Interviewer: How does a small protein grip a surface where exposed hydrophobic side chains lie between acidic ones? Our target is an ATPase from a Bacteroidota bacterium, and the binder is a 77-residue minibinder.

Target: MGTIKQEHFIKAPAEDIYNALVNPFAIELWSGYPARMSEEEGSEFEIWEGDIAGRNLKFEKNRMIQQEWYFGEQEESSVVTIWLYKEKKGTRIKLEHTHVPDSEMEEMEKGWKRYYFDALKHYFEE

Starting binder: METRSFRLYRDGRRYEIETVQRELPGGEQQLLELTAYLDGREVARVRNLEELFDALGLTPTAAERRVAERYARRVEQ

Backbone model:
């Protein structure tokens, strides 16, 4: 199992980025796929039409989102944490994704960049 | 019925979009109305995403078109 760490920058306020991550309609718009999501700790979610599913663990309004992502049967939970840091010209985003199965590491690393954060950046910057 | 909001960035403008939604049997959401605000002022009020893009003079992305088509196929039960 491995840990993914990434850093991204998007030219939008942190509050708008946070809203785009917790509002299921916004998620559909920037990802292009059905999503089920709520800003409630303990709630389950599905994004990309269920290709990614999990449970919301913790929210800090406009600053941090933490989720468990399901990879089938695992002894240790895979945890995604996304931190938002306000800057003058946008938001710096730090990602940490722990306990990713070794077989999923390469695809997940590329997917975070290519499908998640590049899509989110396109939504806000174009 | 629920009212939700999100932000849409396009052509250097930040729109706030309010949606009025109803949950259908099976948990899907049906859009009933969308109202767009620019700088706090209402600039459009429409019934679906396609009309929203038209009213704002915007070309939807491929992803946005998929979403618009998906919601247009939903019907009241």
């Amino acid at each position: 199992m491995g840990t993914i760490k990434q850093e991204h920058f998007i030219k939008a306020p942190a509050e708008d980025i946070y809203n785009a991550l917790v509002n299921p309609f916004a998620i559909e718009l920037w990802s292009g796929y059905p999503a089920r999501m709520s800003e409630e700790e303990g709630s389950e979610f599905e994004i990309w039409e269920g290709d990614i599913a999990g449970r919301n663990l913790k929210f800090e309004k406009n600053r941090m989102i933490q989720q468990e992502w399901y990879f089938g049967e695992q002894e240790e939970s895979s945890v995604v944490t996304i931190w938002l840091y306000k800057e003058k010209k946008g938001t710096r985003i730090k990602l940490e994704h722990t306990h990713v199965p070794d077989s999923e590491m390469e695809e997940m690393e590329k997917g975070w960049k290519r499908y998640y954060f590049d899509a989110l950046k396109h939504y806000f910057e174009e | 019925m629920e009212t939700r909001s999100f932000r849409l960035y396009r052509d250097g403008r930040r729109y706030e979009i309010e949606t009025v939604q109803r949950e259908l049997p099976g948990g899907e959401q049906q859009l009933l109305e969308l109202t767009a605000y620019l700088d706090g002022r209402e600039v459009a009020r429409v019934r679906n995403l396609e009309e929203l893009f038209d009213a704002l003079g915007l070309t939807p992305t491929a992803a946005e078109r998929r979403v618009a088509e998906r919601y247009a196929r939903r019907v009241e039960q």

Designer: It must cover the greasy patch while giving nearby polar groups partners. The binder's first strand runs past target Asp16, Asn23 and Phe25, and its second helix meets target Glu28 and Leu29. All structures and outcomes here are predictions of interface quality, with no experiment behind them. The best design so far serves as the parent sequence.

Interviewer: What happens with Phe6 to Tyr and Glu64 to Ala?

Designer: The design ranks far worse. First-strand Phe6 originally rests on target Phe25 and Leu29, and second-helix Glu64 grazes Leu29. The variant has no reliable binding pose, and neither replacement can be blamed alone.

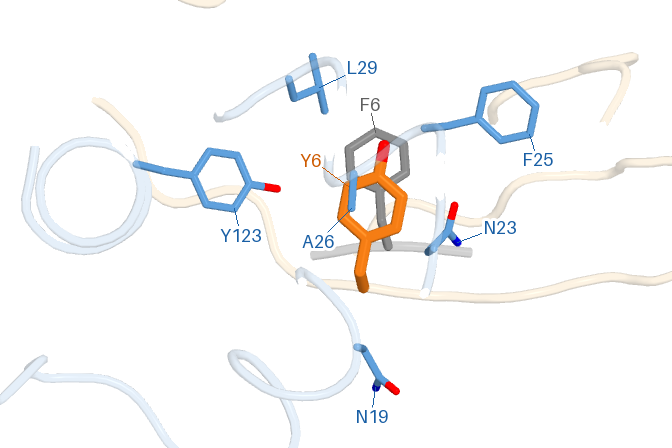
Phe6 to Tyr near target Phe25 and Leu29, with the old side chain gray, the new one orange and target residues blue. Throughout, dashed lines are the polar contacts of just the one model drawn; the text follows the consensus of the predictions, so the two can differ.

Interviewer: And Ser5 to Thr with Tyr9 to Phe, both in the first strand?

Designer: That is computed to be unfavorable. Thr5 keeps the backbone hydrogen bond to target Asn23. Phe9 still lies against target Asp16 and Phe124 and adds Tyr123, but lacks the hydroxyl to hydrogen-bond with Asp16, a plausible cost.

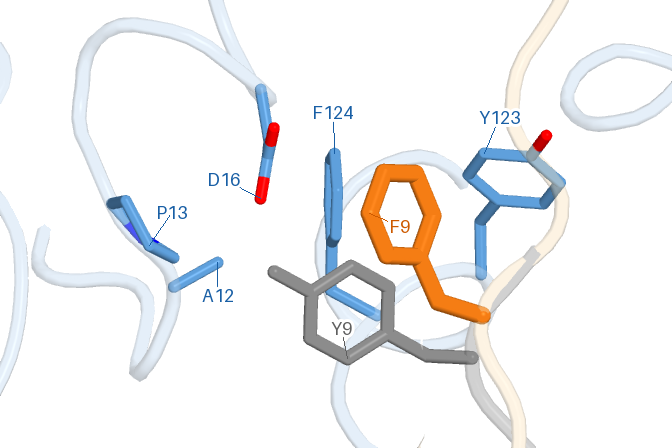
Tyr9 to Phe beside target Asp16, Tyr123 and Phe124.

Interviewer: What about Arg4 to Leu, earlier in that strand?

Designer: The ranking is essentially unchanged, so the parent sequence stays. Arginine leans on target Pro24, whereas leucine only brushes Asn23, suggesting that the Pro24 contact contributes little here.

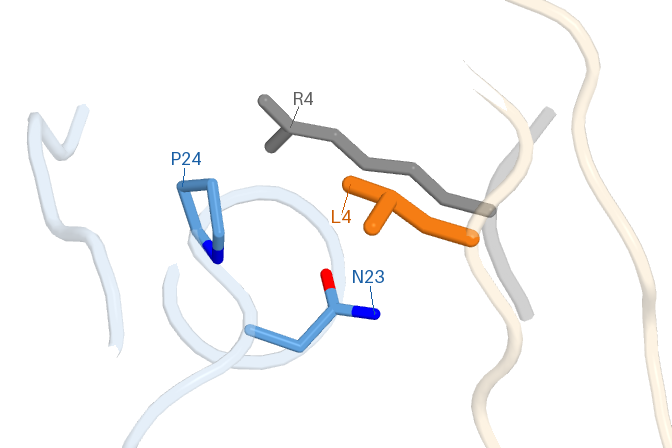
Arg4 to Leu near target Asn23 and Pro24.

Interviewer: Arg66 to Tyr, in the second helix?

Designer: It ranks far worse. Either side chain only skims target Gly32, and binder Phe6 gains contact with target Ala26, so the contacts don't explain the drop.

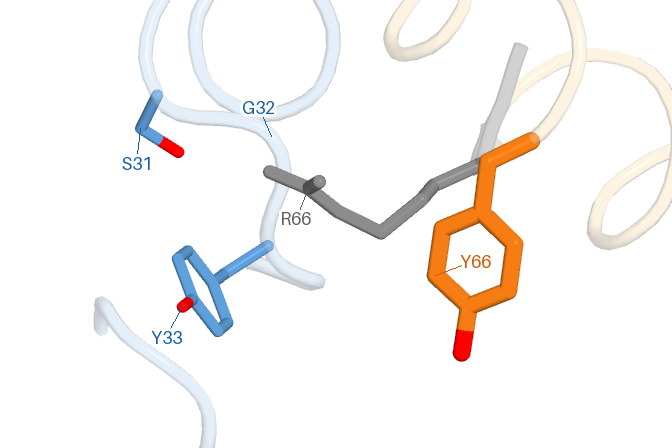
Arg66 to Tyr by target Gly32 and Tyr33.

Interviewer: Suppose that helix takes Ala63 to Tyr, Arg66 to Asn and Arg70 to Asn.

Designer: The combination ranks worse. Tyr63 settles against target Gly32, and Asn66 hydrogen-bonds to that glycine's backbone. However, position 70 loses its salt bridge to target Glu28, and binder Ser5 and Tyr71 lose hydrogen bonds. The losses may outweigh the gains.

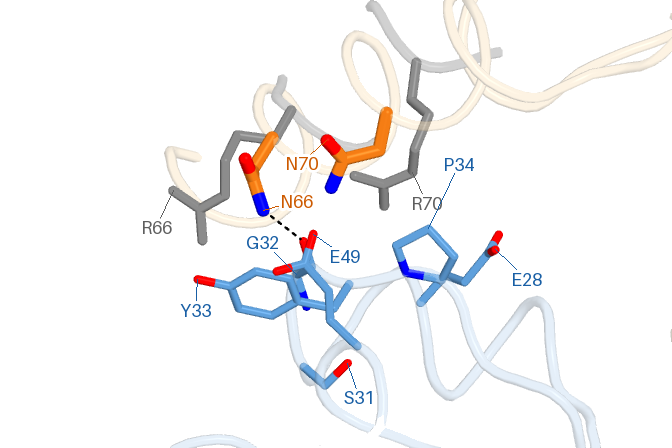
Arg70 to Asn and Arg66 to Asn near target Glu28, Gly32 and Pro34.

Interviewer: How about Ser5 to Thr with Arg70 to Glu?

Designer: This is computed to be favorable and becomes the parent sequence. The backbone at position 5 now bonds to target Asn19 as well as Asn23. Glu70 gives up the contacts with target Glu28 and Pro34, so that salt bridge appears dispensable. Threonine suits strands, but it also appeared in a worse design, so the credit stays with the pair.

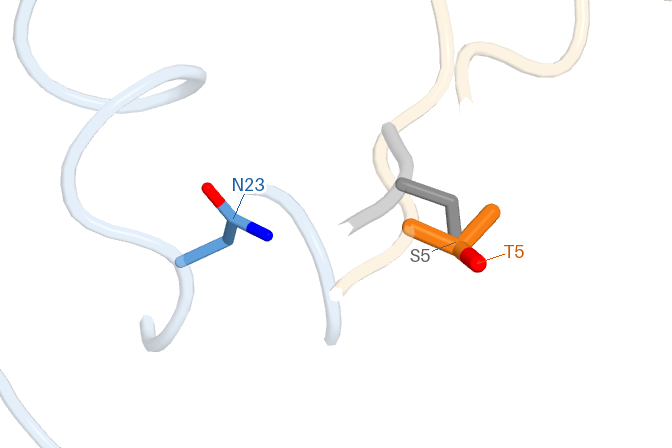
Ser5 to Thr beside target Asn23.

Interviewer: Gln29 to Tyr, in the third strand?

Designer: It ranks far better and is carried forward. Glutamine hardly reaches target Phe25, while tyrosine lies against Pro24 and Phe25 and hydrogen-bonds to the Met37 backbone. It probably fits because the ring covers nonpolar surface while the hydroxyl finds a polar partner.

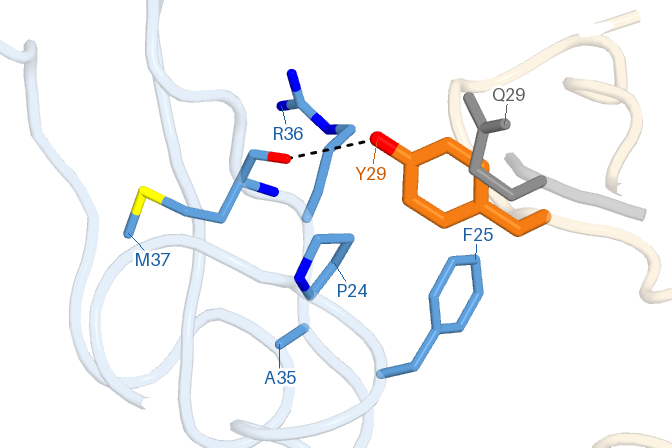
Gln29 to Tyr near target Pro24, Phe25 and Met37.

Interviewer: What of Phe6 to Tyr with Arg74 to Val?

Designer: The pair is computed to be strongly unfavorable. Tyr6 keeps target Phe25, Ala26 and Leu29 but loses Asn23, and neighboring binder Arg7 lets go of target Asn19. Val74, in the second helix, loses faint contacts with target Glu28 and Pro34. A hydroxyl may sit poorly in this greasy patch, though its effect isn't isolated.

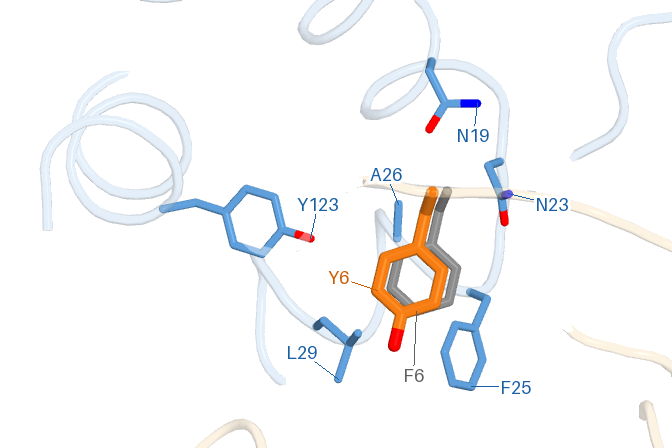
Phe6 to Tyr among target Asn23, Phe25, Ala26 and Leu29.

Interviewer: And Tyr29 to Arg?

Designer: That design ranks far worse. Arginine makes no lasting target contact, giving up both the ring's packing and the bond to target Met37. A flexible, charged chain seems a poor substitute there.

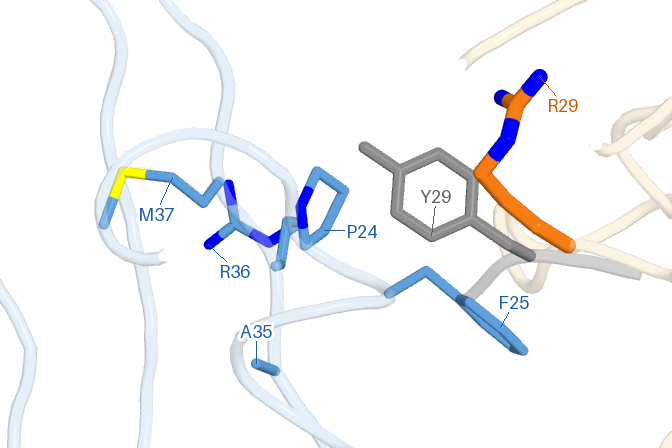
Tyr29 to Arg near target Pro24, Phe25 and Met37.

Interviewer: Take Arg4 to Ser, Glu23 to Val and Glu76 to Leu together.

Designer: They rank better, and all three enter the parent sequence. Ser4 trades arginine's contacts with target Pro24 and Met37 for a hydrogen bond to Asn23. Positions 23, in the second strand, and 76, in a loop, have no stable target contact before or after. Serine is the visible interface change, but the others could act through the fold.

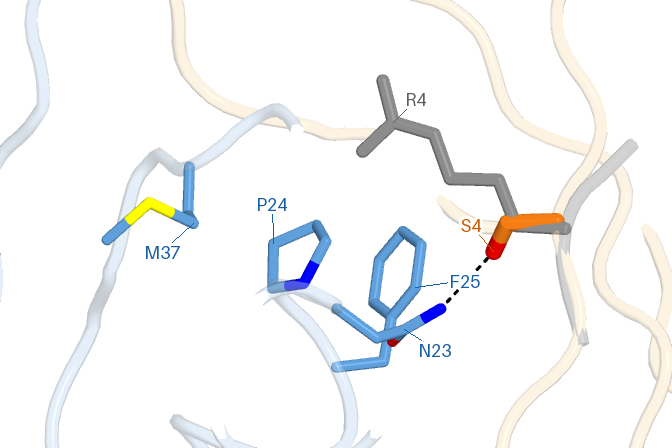
Arg4 to Ser near target Asn23, Pro24 and Met37.

Interviewer: How does Tyr29 to Arg fare on this background?

Designer: It is computed to be unfavorable. This time arginine does reach target Pro24 and Phe25, but lacks tyrosine's contact with Arg36 and bond to Met37. Merely touching the patch seems insufficient.

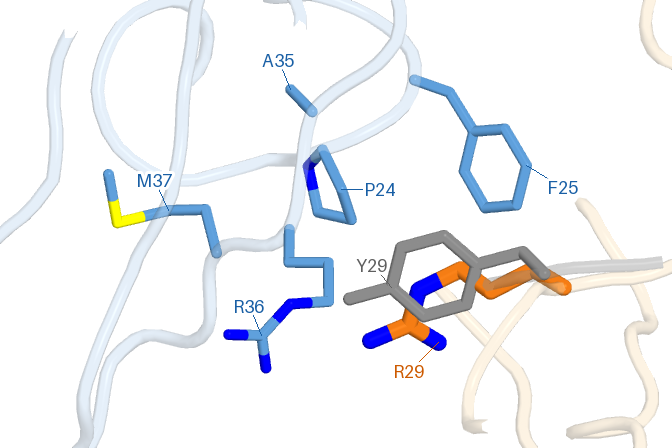
Tyr29 to Arg beside target Phe25, Arg36 and Met37.

Interviewer: Ser4 to Tyr with Arg7 to His?

Designer: Together they rank far worse. Tyr4 swaps the bond to target Asn23 for packing against Pro24 and Phe25, and binder Tyr29 loses its Met37 bond. In the same strand, His7 hydrogen-bonds to target Asp16 but loses arginine's salt bridge and Asn19 contacts, as might be expected of a shorter, mostly neutral side chain.

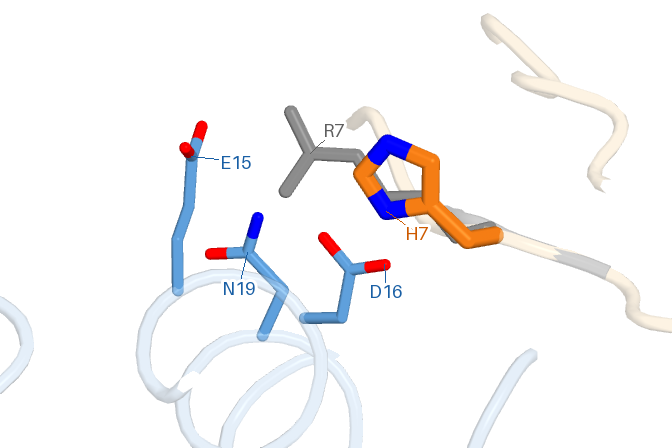
Arg7 to His near target Asp16 and Asn19.

Interviewer: Consider Phe6 to His and Gly26 to Tyr.

Designer: The result is computed to be very unfavorable. Tyr26, in a loop, turns a faint touch on target Arg36 into packing and a backbone hydrogen bond. His6 bonds to target Asn19 but leaves Ala26 and Leu29, and binder Thr5 and Arg7 lose backbone bonds. New loop contacts apparently can't offset a loosened first strand.

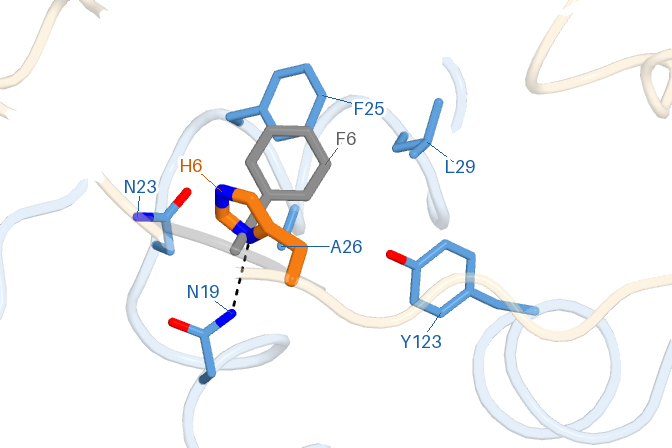
Phe6 to His among target Asn19, Phe25, Ala26 and Leu29.

Interviewer: What about Ser4 to Ala, Tyr9 to Thr and Gln21 to Asp?

Designer: This ranks far worse, with no trustworthy pose. The replacements remove the hydroxyl that bonds to target Asn23 and the ring against Asp16 and Phe124, and put a charge where second-strand Gln21 meets target Phe25. Any could contribute.

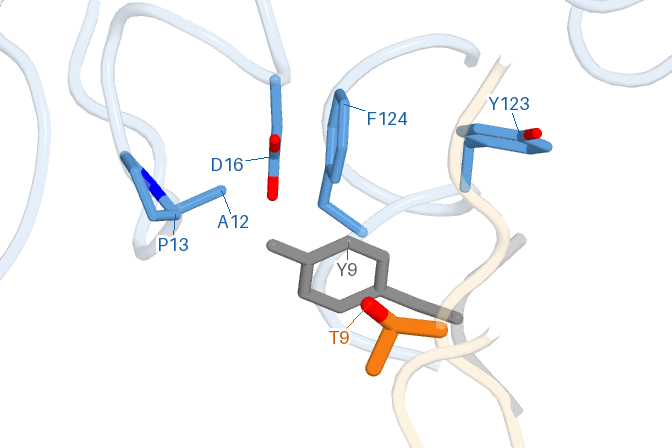
Tyr9 to Thr, laid onto the parent sequence's pose, near target Asp16 and Phe124.

Interviewer: Arg14 to Gln with Leu31 to Ile?

Designer: Far worse is how that design ranks. Third-strand position 31 touches target Phe25 either way. In the second strand, neutral Gln14 loses the salt bridges to target Glu15 and Asp16, which seems the likelier cost.

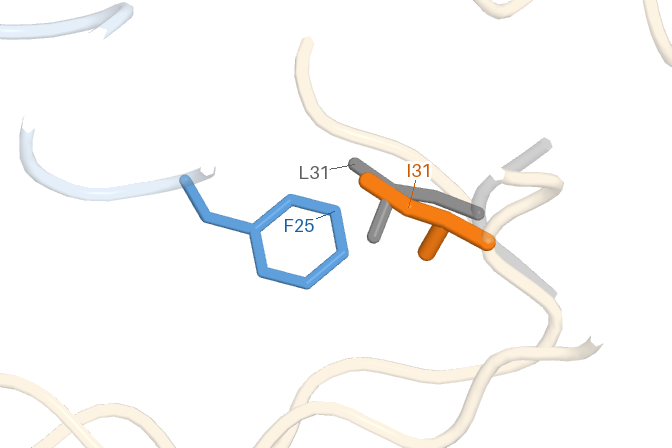
Leu31 to Ile beside target Phe25.

Interviewer: And Arg10 to His, Arg14 to Lys and Arg74 to Ser?

Designer: These are computed to be strongly unfavorable. Despite its charge, Lys14 doesn't hold target Glu15 or Asp16, perhaps because it lacks arginine's reach and forked tip. Neither His10 nor Ser74 holds the target, and the first strand loses its bonds to target Asn19. The blame can't be divided.

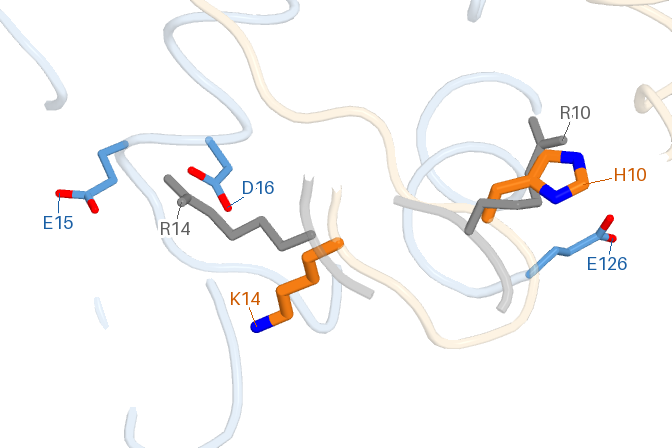
Arg14 to Lys and Arg10 to His near target Glu15, Asp16 and Glu126.

Interviewer: What does Arg10 to Phe do alone?

Designer: It ranks far worse. Neither residue at this first-strand position has a persistent target contact, yet the binder shifts and its Tyr29 loses the bond to target Met37. The contacts don't reveal why.

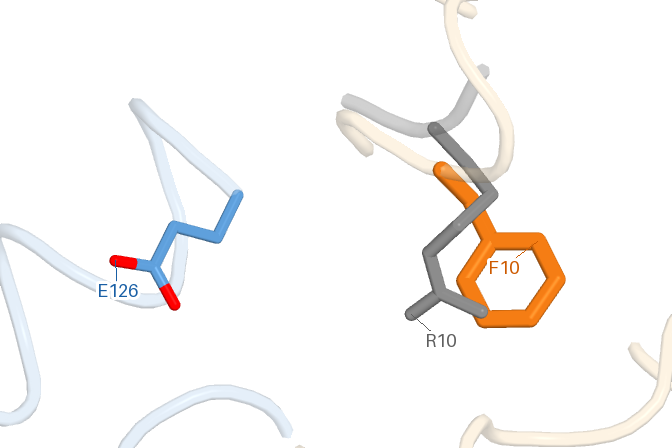
Arg10 to Phe near target Glu126.

Interviewer: And Glu64 to Ala alone?

Designer: That is computed to be highly unfavorable. Glutamate rests against target Leu29, whereas alanine meets Trp30 in a shifted pose, and binder Ser4 and Thr5 lose their hydrogen bonds. The longer side chain may help keep the binder in register.

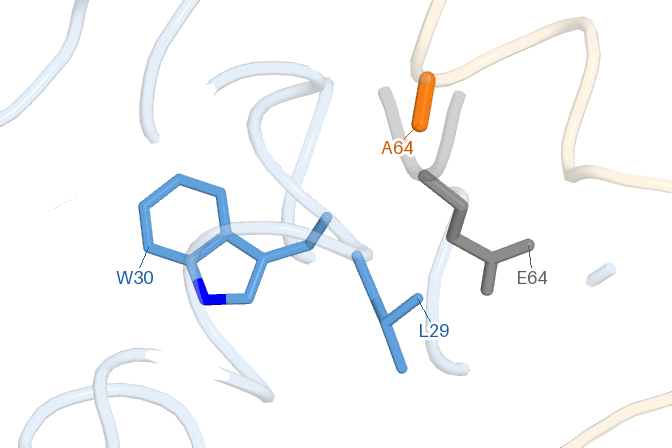
Glu64 to Ala, with the old binder laid onto the new pose, near target Leu29 and Trp30.

Interviewer: Which design comes out best overall?

Designer: The one carrying Arg4 to Ser, Ser5 to Thr, Glu23 to Val, Gln29 to Tyr, Arg70 to Glu and Glu76 to Leu. It ranks far better than the start, with a confidently predicted interface.

Final binder: METSTFRLYRDGRRYEIETVQRVLPGGEYQLLELTAYLDGREVARVRNLEELFDALGLTPTAAERRVAEEYARRVLQ

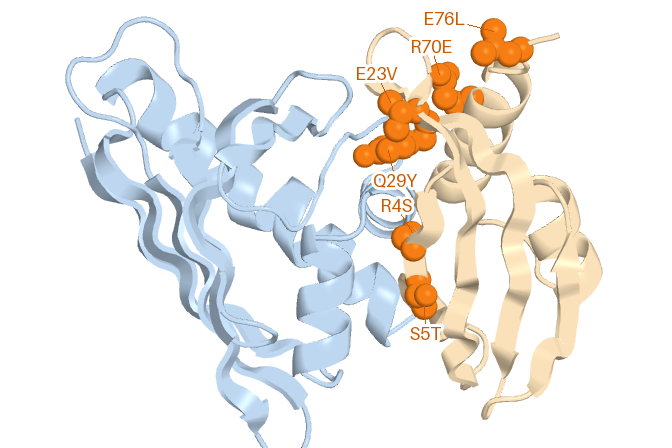
The whole final complex, with the target pale blue, the binder pale orange and side chains that differ from the start as orange spheres.

Interviewer: So what does this target want from a binder?

Designer: The predictions favor hydrophobic cover for target Phe25 and Leu29, supplied by binder Phe6, Leu31, Val67 and Tyr71. The clearest single gain is tyrosine at binder position 29, combining ring packing with a bond to the target backbone. They also favor a first strand held to target Asn19 and Asn23, with small polar Ser4 and Thr5, and binder Arg7, Arg14 and Tyr9 attending to the acidic patch around target Asp16.

They disfavor arginine at position 29, alanine in place of Glu64, and aromatic replacements for Arg10 or Arg66. With less certainty, since these came in combinations, avoid polar rings at position 6 and replacing the arginines or tyrosine that meet target Asp16.